# Nanobody side chains against a Thorarchaeota gelsolin-like protein

The site on this gelsolin-like domain-containing protein, from a Thorarchaeota archaeon, posed a mixed chemical problem. A binder had to cover a largely nonpolar helical surface, accommodate the positively charged side chains around it, and meet the polar backbone of a neighbouring strand. The binder was a nanobody (VHH). All structures and binding effects described here were computed, and none was measured in a laboratory.

Target sequence: MARGFELLEDGTHPAVEVKKESLQSTKVFCVVDNSTHSVYLWKGSQSGMRKQLAGALAATEIRLECGERFKVQAIDQGEEPPGFLSLFEVETV

Starting nanobody: QVQLQESGGGLVQAGDSLRLSCTTSGSDSSINFVGWFRQAPGEEREFGASISRYGITDYADSVKGRFTISRDNAKNTVYLQMNSLKAEDTAVYYCAAVKWDPARGNNLYLYWGQGTQVTVSS

Predicted complex (target, then binder):
């Protein structure tokens, strides 16, 4: 599992532990990966524009907190890059 | 690079209407969302309305039915028509643009305008 934030329709983004199972089509998450200097904005395929916009705002704020070297990357459900998916893989079998 | 310019703010009385404009420049047509946010003194910035590149709109409950967001692609301008204004609508109104490009690693960029003051007196 990875540390991240769930984006809610009211614009809040509570911190959550993001598991692969958490990546549901109606939801939007931000996940920080220090190893690649990335703030991933994962967007469920059925998430609404309100959550996606709130996500973009939150991801940009989180990037500023992490440092200028970080970049925000948008991820659509079903098009997740391997580097993002590896954040949820447990090193054990 | 995207630059945003708001206009149309001012001082009006309760019940009046205003139309805000947000013009984007220096960009191509890849803007995914444009939104209007507002910030009253001592408050956090809050969502007002948004429009997607496909014309899908969304509104905060506090403005639904009174505000209308629209877009003129030929002018690269997004409008916020604000009707039946109330004192609680007094705020600095900011437009924001969100852009990402799938062909360039899906890097996401957020741009803000400088804001335009709307003051609604009783």
């Amino acid at each position: 599992m990875a540390r991240g934030f769930e984006l809610l329709e009211d614009g809040t983004h509570p911190a959550v532990e993001v598991k692969k199972e958490s990546l549901q089509s109606t939801k939007v998450f931000c996940v920080v990966d220090n190893s690649t200097h990335s703030v991933y904005l994962w967007k469920g395929s059925q998430s609404g524009m309100r959550k996606q916009l709130a996500g973009a705002l939150a991801a940009t704020e989180i990037r500023l907190e992490c440092g200028e070297r970080f970049k925000v990357q948008a991820i659509d459900q079903g098009e997740e890059p391997p580097g993002f998916l590896s954040l949820f893989e447990v090193e054990t079998v | 690079q995207v630059q945003l310019q708001e206009s149309g703010g001012g001082l009006v009385q309760a019940g009046d209407s205003l139309r805000l404009s947000c013009t984007t420049s220096g960009s191509d047509s890849s803007i995914n969302f444009v939104g209007w946010f507002r910030q009253a003194p001592g408050e956090e910035r809050e969502f007002g309305a948004s429009i997607s590149r496909y014309g899908i709109t969304d509104y905060a409950d506090s403005v639904k039915g009174r505000f209308t967001i629209s877009r003129d692609n030929a002018k690269n301008t997004v409008y916020l028509q604000m009707n039946s204004l109330k004192a609680e609508d007094t705020a600095v109104y900011y437009c924001a643009a969100v852009k990402w490009d799938p062909a360039r690693g899906n890097n996401l960029y957020l741009y803000w305008g400088q804001g335009t003051q709307v003051t609604v007196s009783s």

Numbering runs sequentially along each chain and follows no antibody scheme. At the start, the binder's framework residues Phe37, Phe47 and Trp112 together covered target Arg50, Leu53 and Leu57. CDR1 met target Met49 and Gln52, CDR2 reached target Arg50, and CDR3 spanned the helical surface and the strand. Each step changed the binder, starting from the best design so far.

## CDR2 and CDR3 at the rim

In step 1, Ile51 to Val and Gly105 to Ser gave a variant expected to bind more weakly than the starting design. Binder Ile51 had only grazed target Met49, as Gly105 had grazed target Gln73. The variant could not be placed reliably on the target, and the loss could not be assigned to either change. Neither was kept.

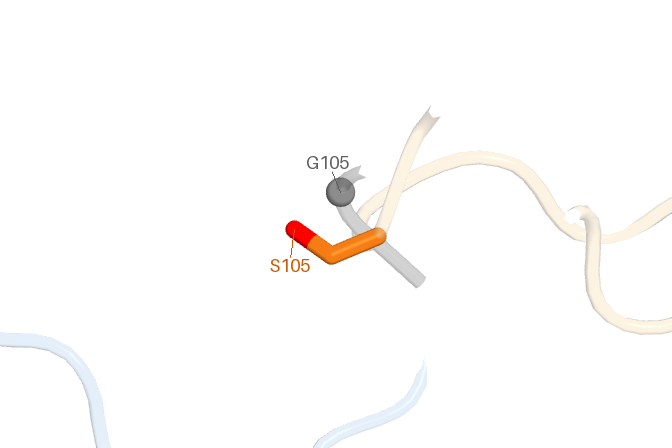
Gly105 to Ser, with the variant laid onto the earlier pose; close-ups show old side chains in gray, new ones in orange and target residues in blue, though none was near enough to draw here. The close-ups each come from a single predicted structure, whose polar contacts are dashed; the text counts only contacts that most of the models share.

Step 2, Asn107 to Gly, was predicted to give a worse binder. This CDR3 asparagine had lightly brushed target Lys71, Val72 and Gln73, and the variant's binding position was uncertain. Glycine removes the side chain and frees the backbone, so it may have loosened the loop beside the target strand.

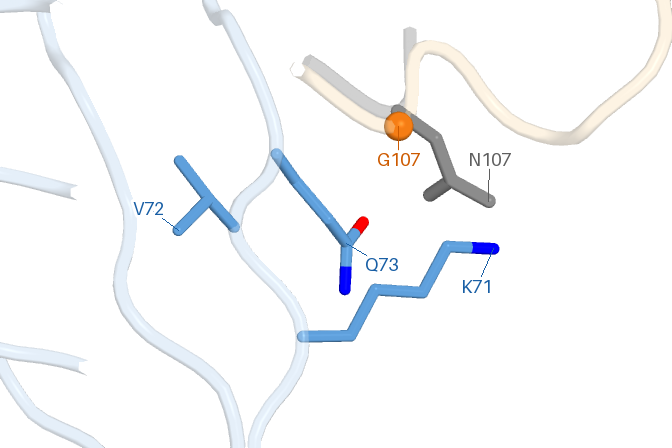
Asn107 to Gly beside target Lys71, Val72 and Gln73.

## Around target Met49 and Arg50

Computationally, the binder carrying Phe33 to Asn in step 3 bound far less favorably than the starting design. The CDR1 ring had rested against target Met49 and Gln52. No dependable complex emerged for the variant, but a small polar amide would plausibly be a poor partner for methionine's nonpolar side chain.

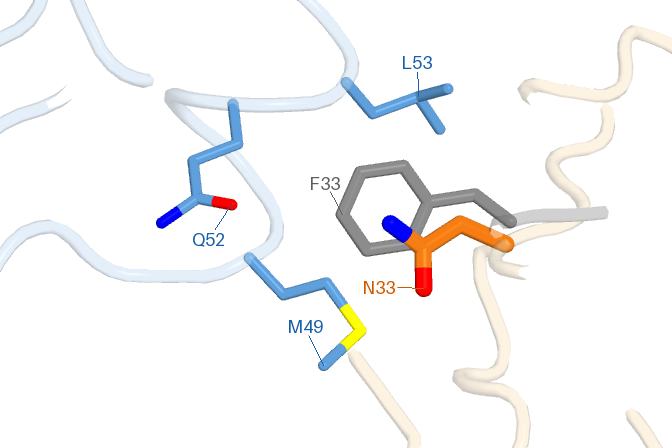
Phe33 to Asn with target Met49, Gln52 and Leu53.

Carrying Asp58 to Tyr, the binder in step 4 was greatly impaired in predicted binding. Asp58, in CDR2, had lain against target Arg50 and formed a salt bridge with it. Tyrosine removed the negative charge and added a bulky ring. Either could have hurt, and the modelled complex was too uncertain to distinguish them.

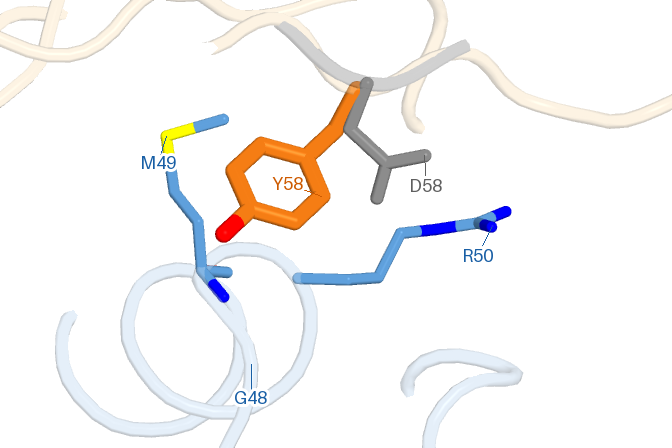
Asp58 to Tyr, laid onto the earlier pose, with target Gly48, Met49 and Arg50.

In step 5, Asp58 to Tyr together with Ala103 to Glu was predicted to make binding much weaker. Binder Ala103, in CDR3, had no steady contact with the target, and this variant also lacked a reliable placement. Because the tyrosine alone had caused a large loss, it probably explained this one too. A new negative charge elsewhere did not rescue it.

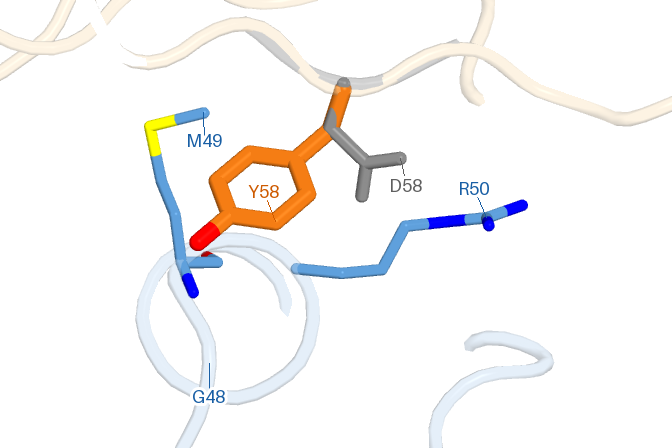
Asp58 to Tyr in the double variant, laid onto the earlier pose, with target Gly48, Met49 and Arg50.

The Phe33 to Ala variant of step 6 was expected to bind more weakly than the starting design, which remained the best design so far. Its position on the target was unresolved. Alanine presumably fell short of target Met49 and Gln52, although its milder penalty compared with asparagine suggested that staying nonpolar counted for something.

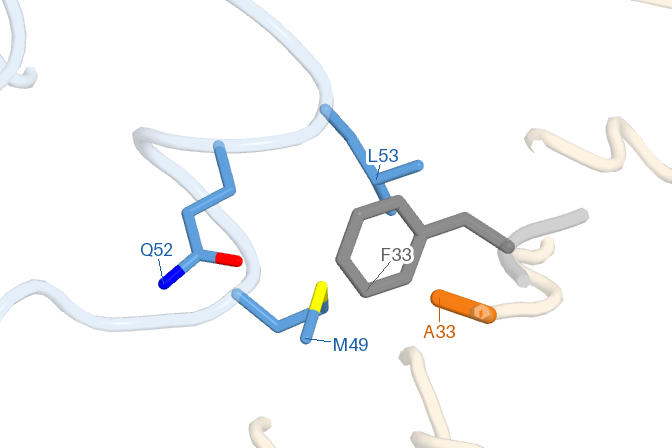
Phe33 to Ala with target Met49, Gln52 and Leu53.

## Opposite target Ala74, Met49 and Arg50

Step 7, Trp100 to Ile, was predicted to give a better binder and was carried forward. The CDR3 tryptophan had leaned on target Lys43 and Ala74, whereas isoleucine kept only the Ala74 contact. The contacts alone did not explain the gain. A compact nonpolar side chain may simply have fitted beside the strand more easily.

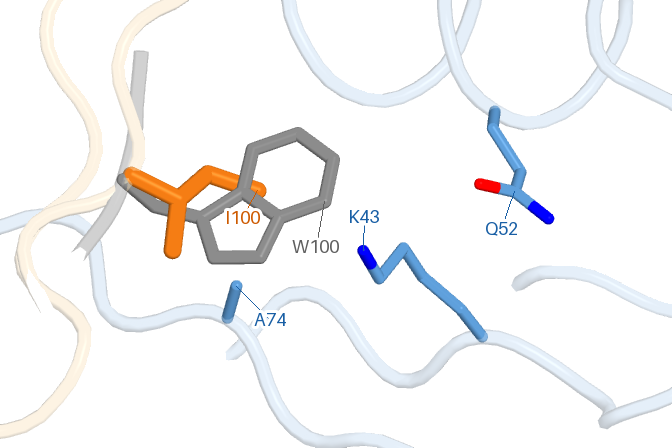
Trp100 to Ile with target Lys43, Gln52 and Ala74.

With Ser52 to Val in step 8, computed binding was far less favorable than for the best design so far. The binder's CDR2 serine had scarcely reached target Met49, while valine pressed against it. An added nonpolar contact was therefore no guarantee of improvement. The branched side chain may have crowded the methionine, or the serine hydroxyl may have supported the loop.

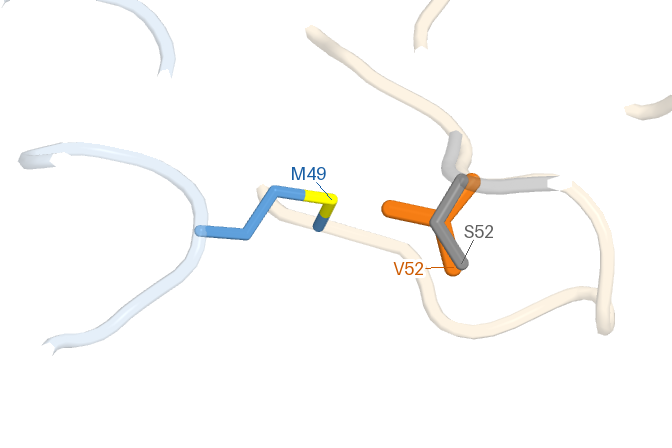
Binder Ser52 to Val beside target Met49.

Carrying Asp58 to Phe, the binder in step 9 was severely impaired in modelled binding. In the best design so far, Asp58 lay against target Arg50, made the salt bridge and also hydrogen-bonded to that residue's backbone. A phenyl ring can supply neither polar interaction, and no trustworthy complex was obtained. Aromatic rings had now fared poorly here with and without a hydroxyl.

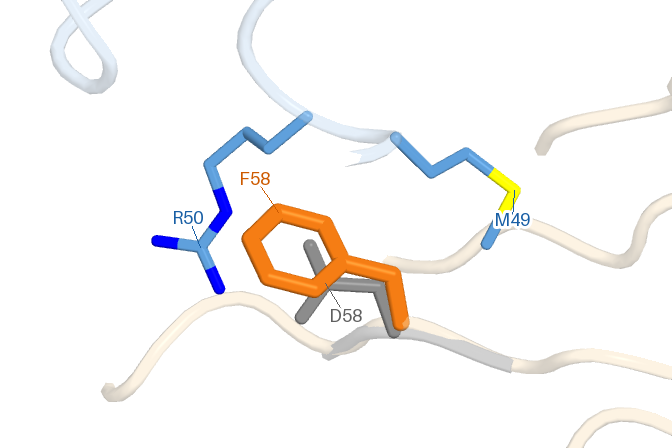
Asp58 to Phe, laid onto the earlier pose, with target Met49 and Arg50.

## CDR3 between helix and strand

In step 10, Leu108 to Trp was predicted to weaken binding greatly. The leucine had sat between target Ala56 on the helical surface and Val72 on the strand, with a backbone-to-backbone hydrogen bond to Val72. The variant could not be positioned with confidence. Tryptophan was probably too large for this space and may have pushed the two backbones apart.

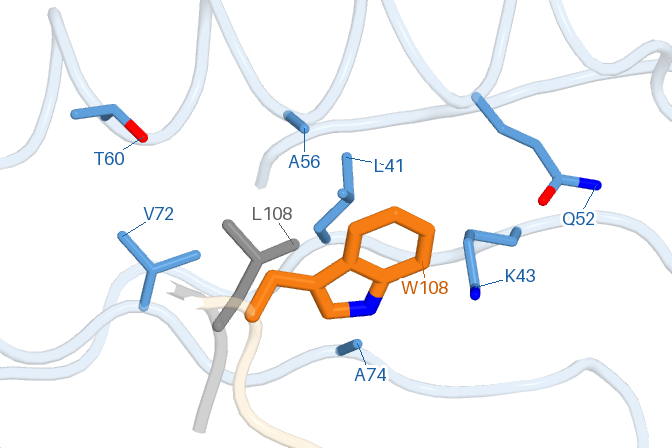
Leu108 to Trp, laid onto the earlier pose, among target residues including Leu41, Ala56, Thr60 and Val72.

The Leu108 to Val variant of step 11 was expected to bind more weakly than the best design so far. Valine preserved both the backbone hydrogen bond and the packing with target Val72, but it touched target Ala74 in place of Ala56. Being shorter, it apparently held the strand without reaching the helix, which suggested that leucine's length suited the gap.

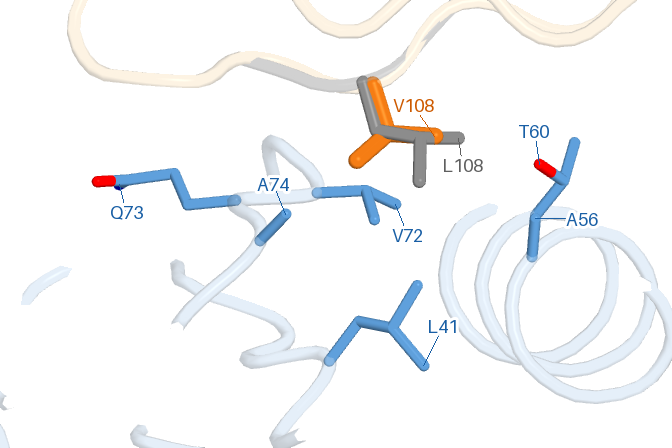
Leu108 to Val among target residues including Ala56, Val72 and Ala74.

Step 12, Asn106 to His with Leu110 to Phe, gave a far worse binder in the prediction. His106 retained the backbone-to-backbone hydrogen bond with target Ala74, but lost the asparagine's packing and its additional hydrogen bond to that backbone. Binder Leu110 had covered target Leu57 and Thr60, whereas phenylalanine lay against Leu53, Ala56 and Leu57. Either the reduced contact with the strand or the extra bulk on the helix could have been responsible.

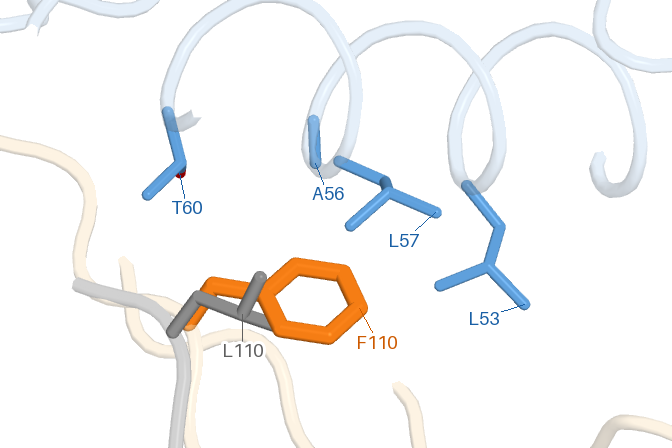
Leu110 to Phe with target Leu53, Ala56, Leu57 and Thr60.

## The nonpolar helical surface

Computationally, the binder with Phe33 to Trp in step 13 compared unfavorably with the best design so far. Phenylalanine had rested on target Met49 in that design. Tryptophan met target Leu53 instead, and binder Ile56 picked up a contact with Met49. The larger ring seemed to rearrange the local packing without improving the fit.

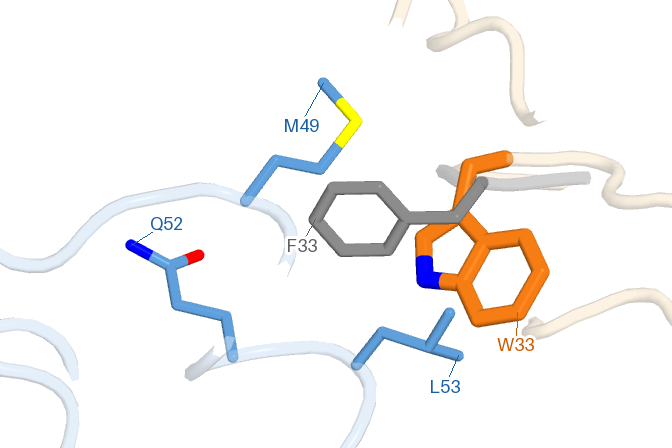
Phe33 to Trp with target Met49, Gln52 and Leu53.

Carrying Val98 to Leu, the binder in step 14 was strongly impaired in predicted binding. Both side chains at this CDR3 position contacted target Ala56, so no change of partner accounted for the loss. The space over that alanine may have suited valine while leaving no room for leucine's extra carbon and different branching.

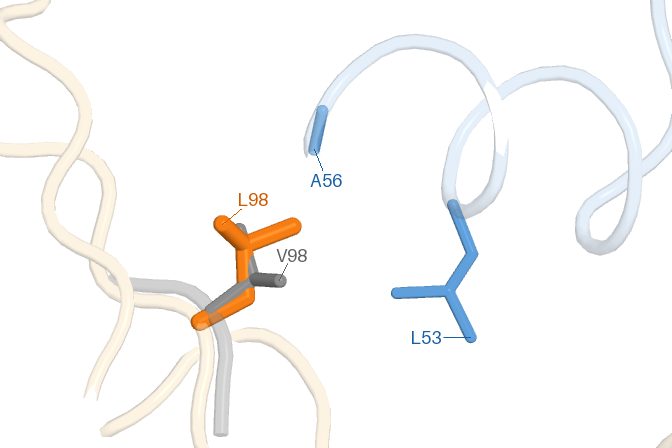
Val98 to Leu with target Leu53 and Ala56.

In step 15, Phe33 to Ile was predicted to make binding stronger, and it joined Ile100 in the best design so far. Isoleucine lay against target Met49 just as the ring had. Taken with the asparagine, alanine and tryptophan variants, this suggested a preference for a medium-sized nonpolar side chain that could reach the methionine without crowding it.

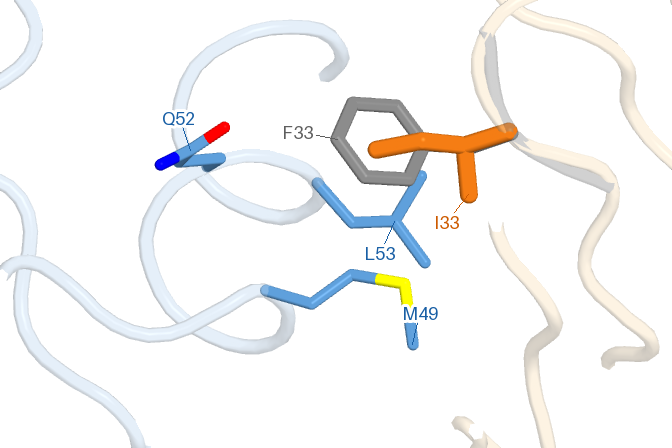
Phe33 to Ile with target Met49, Gln52 and Leu53.

## Along target Lys71 to Gln73

The Gly105 to Thr variant of step 16 was expected to bind about as tightly as the best design so far, and it was not kept. Threonine, like glycine, only skimmed target Gln73. This tolerance hinted that Ile51 to Val had caused the loss in step 1, though both the replacement at 105 and the surrounding design differed.

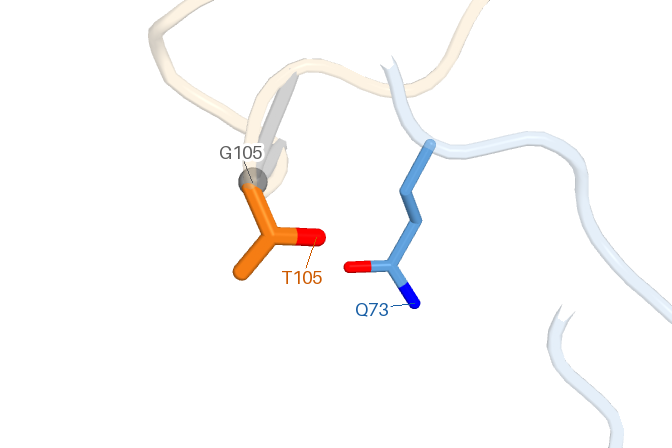
Gly105 to Thr beside target Gln73.

Step 17, Asn107 to Glu, yielded a better predicted binder and was carried forward. The asparagine's glancing contacts with target Lys71, Val72 and Gln73 gave way to firmer packing against Lys71. Glutamate's negative charge plausibly suited the lysine, although no salt bridge was seen. The gain came even though binder Asn106 lost its additional hydrogen bond to the backbone of target Ala74.

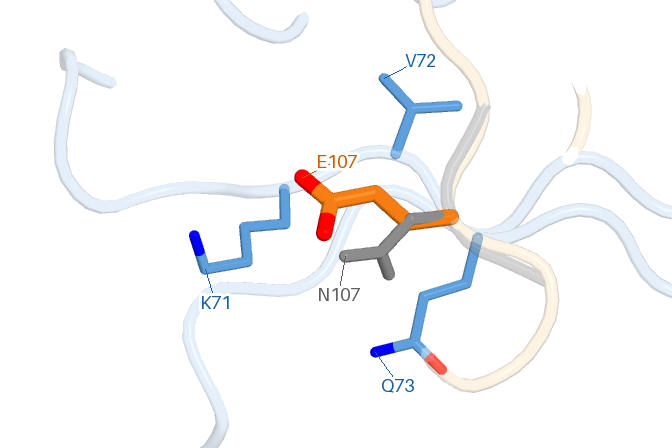
Asn107 to Glu with target Lys71, Val72 and Gln73.

## CDR1 and CDR2

With Asp28 to Leu and Tyr54 to Gly in step 18, computed binding compared favorably with the best design so far, and both changes were kept. Neither binder position, in CDR1 and CDR2 respectively, touched the target consistently before or after, so the contacts offered no explanation. An effect on loop shape was possible, but neither change could be credited alone.

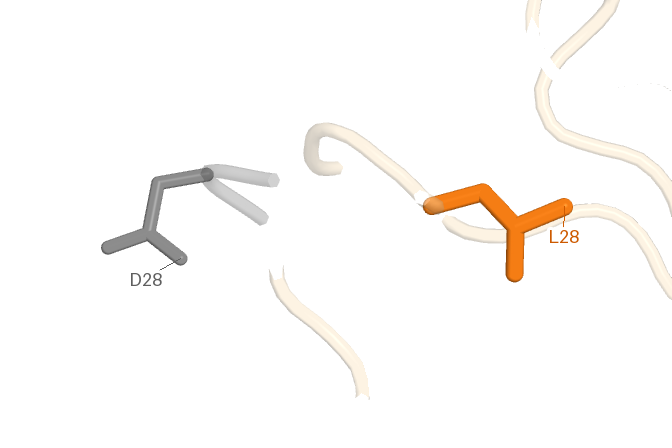
Asp28 to Leu, with the old binder laid onto the new pose and no target residue near enough to draw.

Carrying Asp58 to Gln, the binder in step 19 was impaired in modelled binding, so aspartate stayed. Glutamine contacted target Met49 and Arg50 and hydrogen-bonded to the Arg50 backbone, while binder Ile33 gained a contact with target Leu53. However, the salt bridge disappeared, as did a hydrogen bond from the backbone of binder Tyr59 to Arg50. A neutral polar side chain cost less than the aromatic ones had, but apparently could not replace the charge.

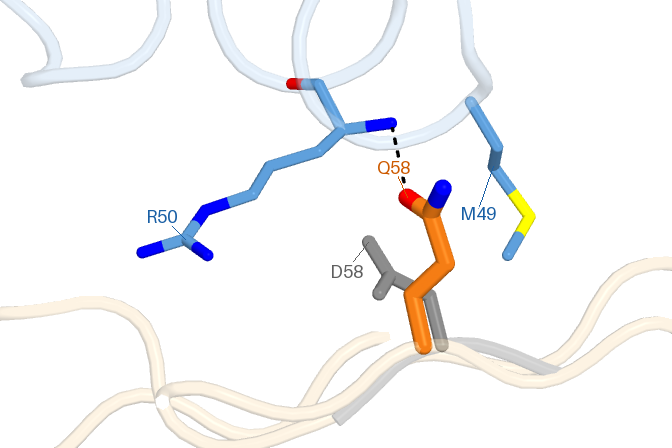
Asp58 to Gln with target Met49 and Arg50.

## The whole interface

The best design overall came from step 18 and carried Asp28 to Leu, Phe33 to Ile, Tyr54 to Gly, Trp100 to Ile and Asn107 to Glu. It was predicted to bind far better than the starting nanobody, and its interface was modelled with confidence.

Final nanobody: QVQLQESGGGLVQAGDSLRLSCTTSGSLSSINIVGWFRQAPGEEREFGASISRGGITDYADSVKGRFTISRDNAKNTVYLQMNSLKAEDTAVYYCAAVKIDPARGNELYLYWGQGTQVTVSS

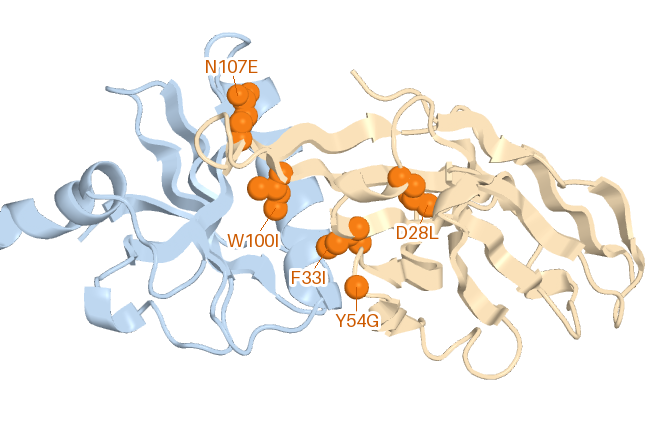
The final complex, with the target in pale blue, the binder in pale orange and the side chains that differ from the start as orange spheres.

## What this target wants from a binder

The predictions favored nonpolar side chains of closely matched size. Binder Ile33 sat on target Met49, Val98 on target Ala56, Ile100 on target Ala74, and Leu108 between target Ala56 and Val72. Binder Phe37, Phe47, Leu110 and Trp112 completed the cover over target Leu53 and Leu57, although none of these was varied alone.

Beside the target's basic residues, the predictions favored acidic side chains: Asp58 for the salt bridge to target Arg50, and Glu107 against target Lys71. The backbones of binder Asn106 and Leu108 paired with those of target Ala74 and Val72, holding CDR3 along the strand. Binder Leu28 and Gly54 were favored as a pair, for reasons the contacts did not reveal.

The predictions argued against removing the charge at binder position 58, especially with an aromatic ring, and against extra bulk at 52, 98 or 108. They also disfavored shortening Leu108, placing glycine at 107, and using a tiny, polar or very large side chain at 33. Across this site, matching size and charge appeared to matter more than adding contacts.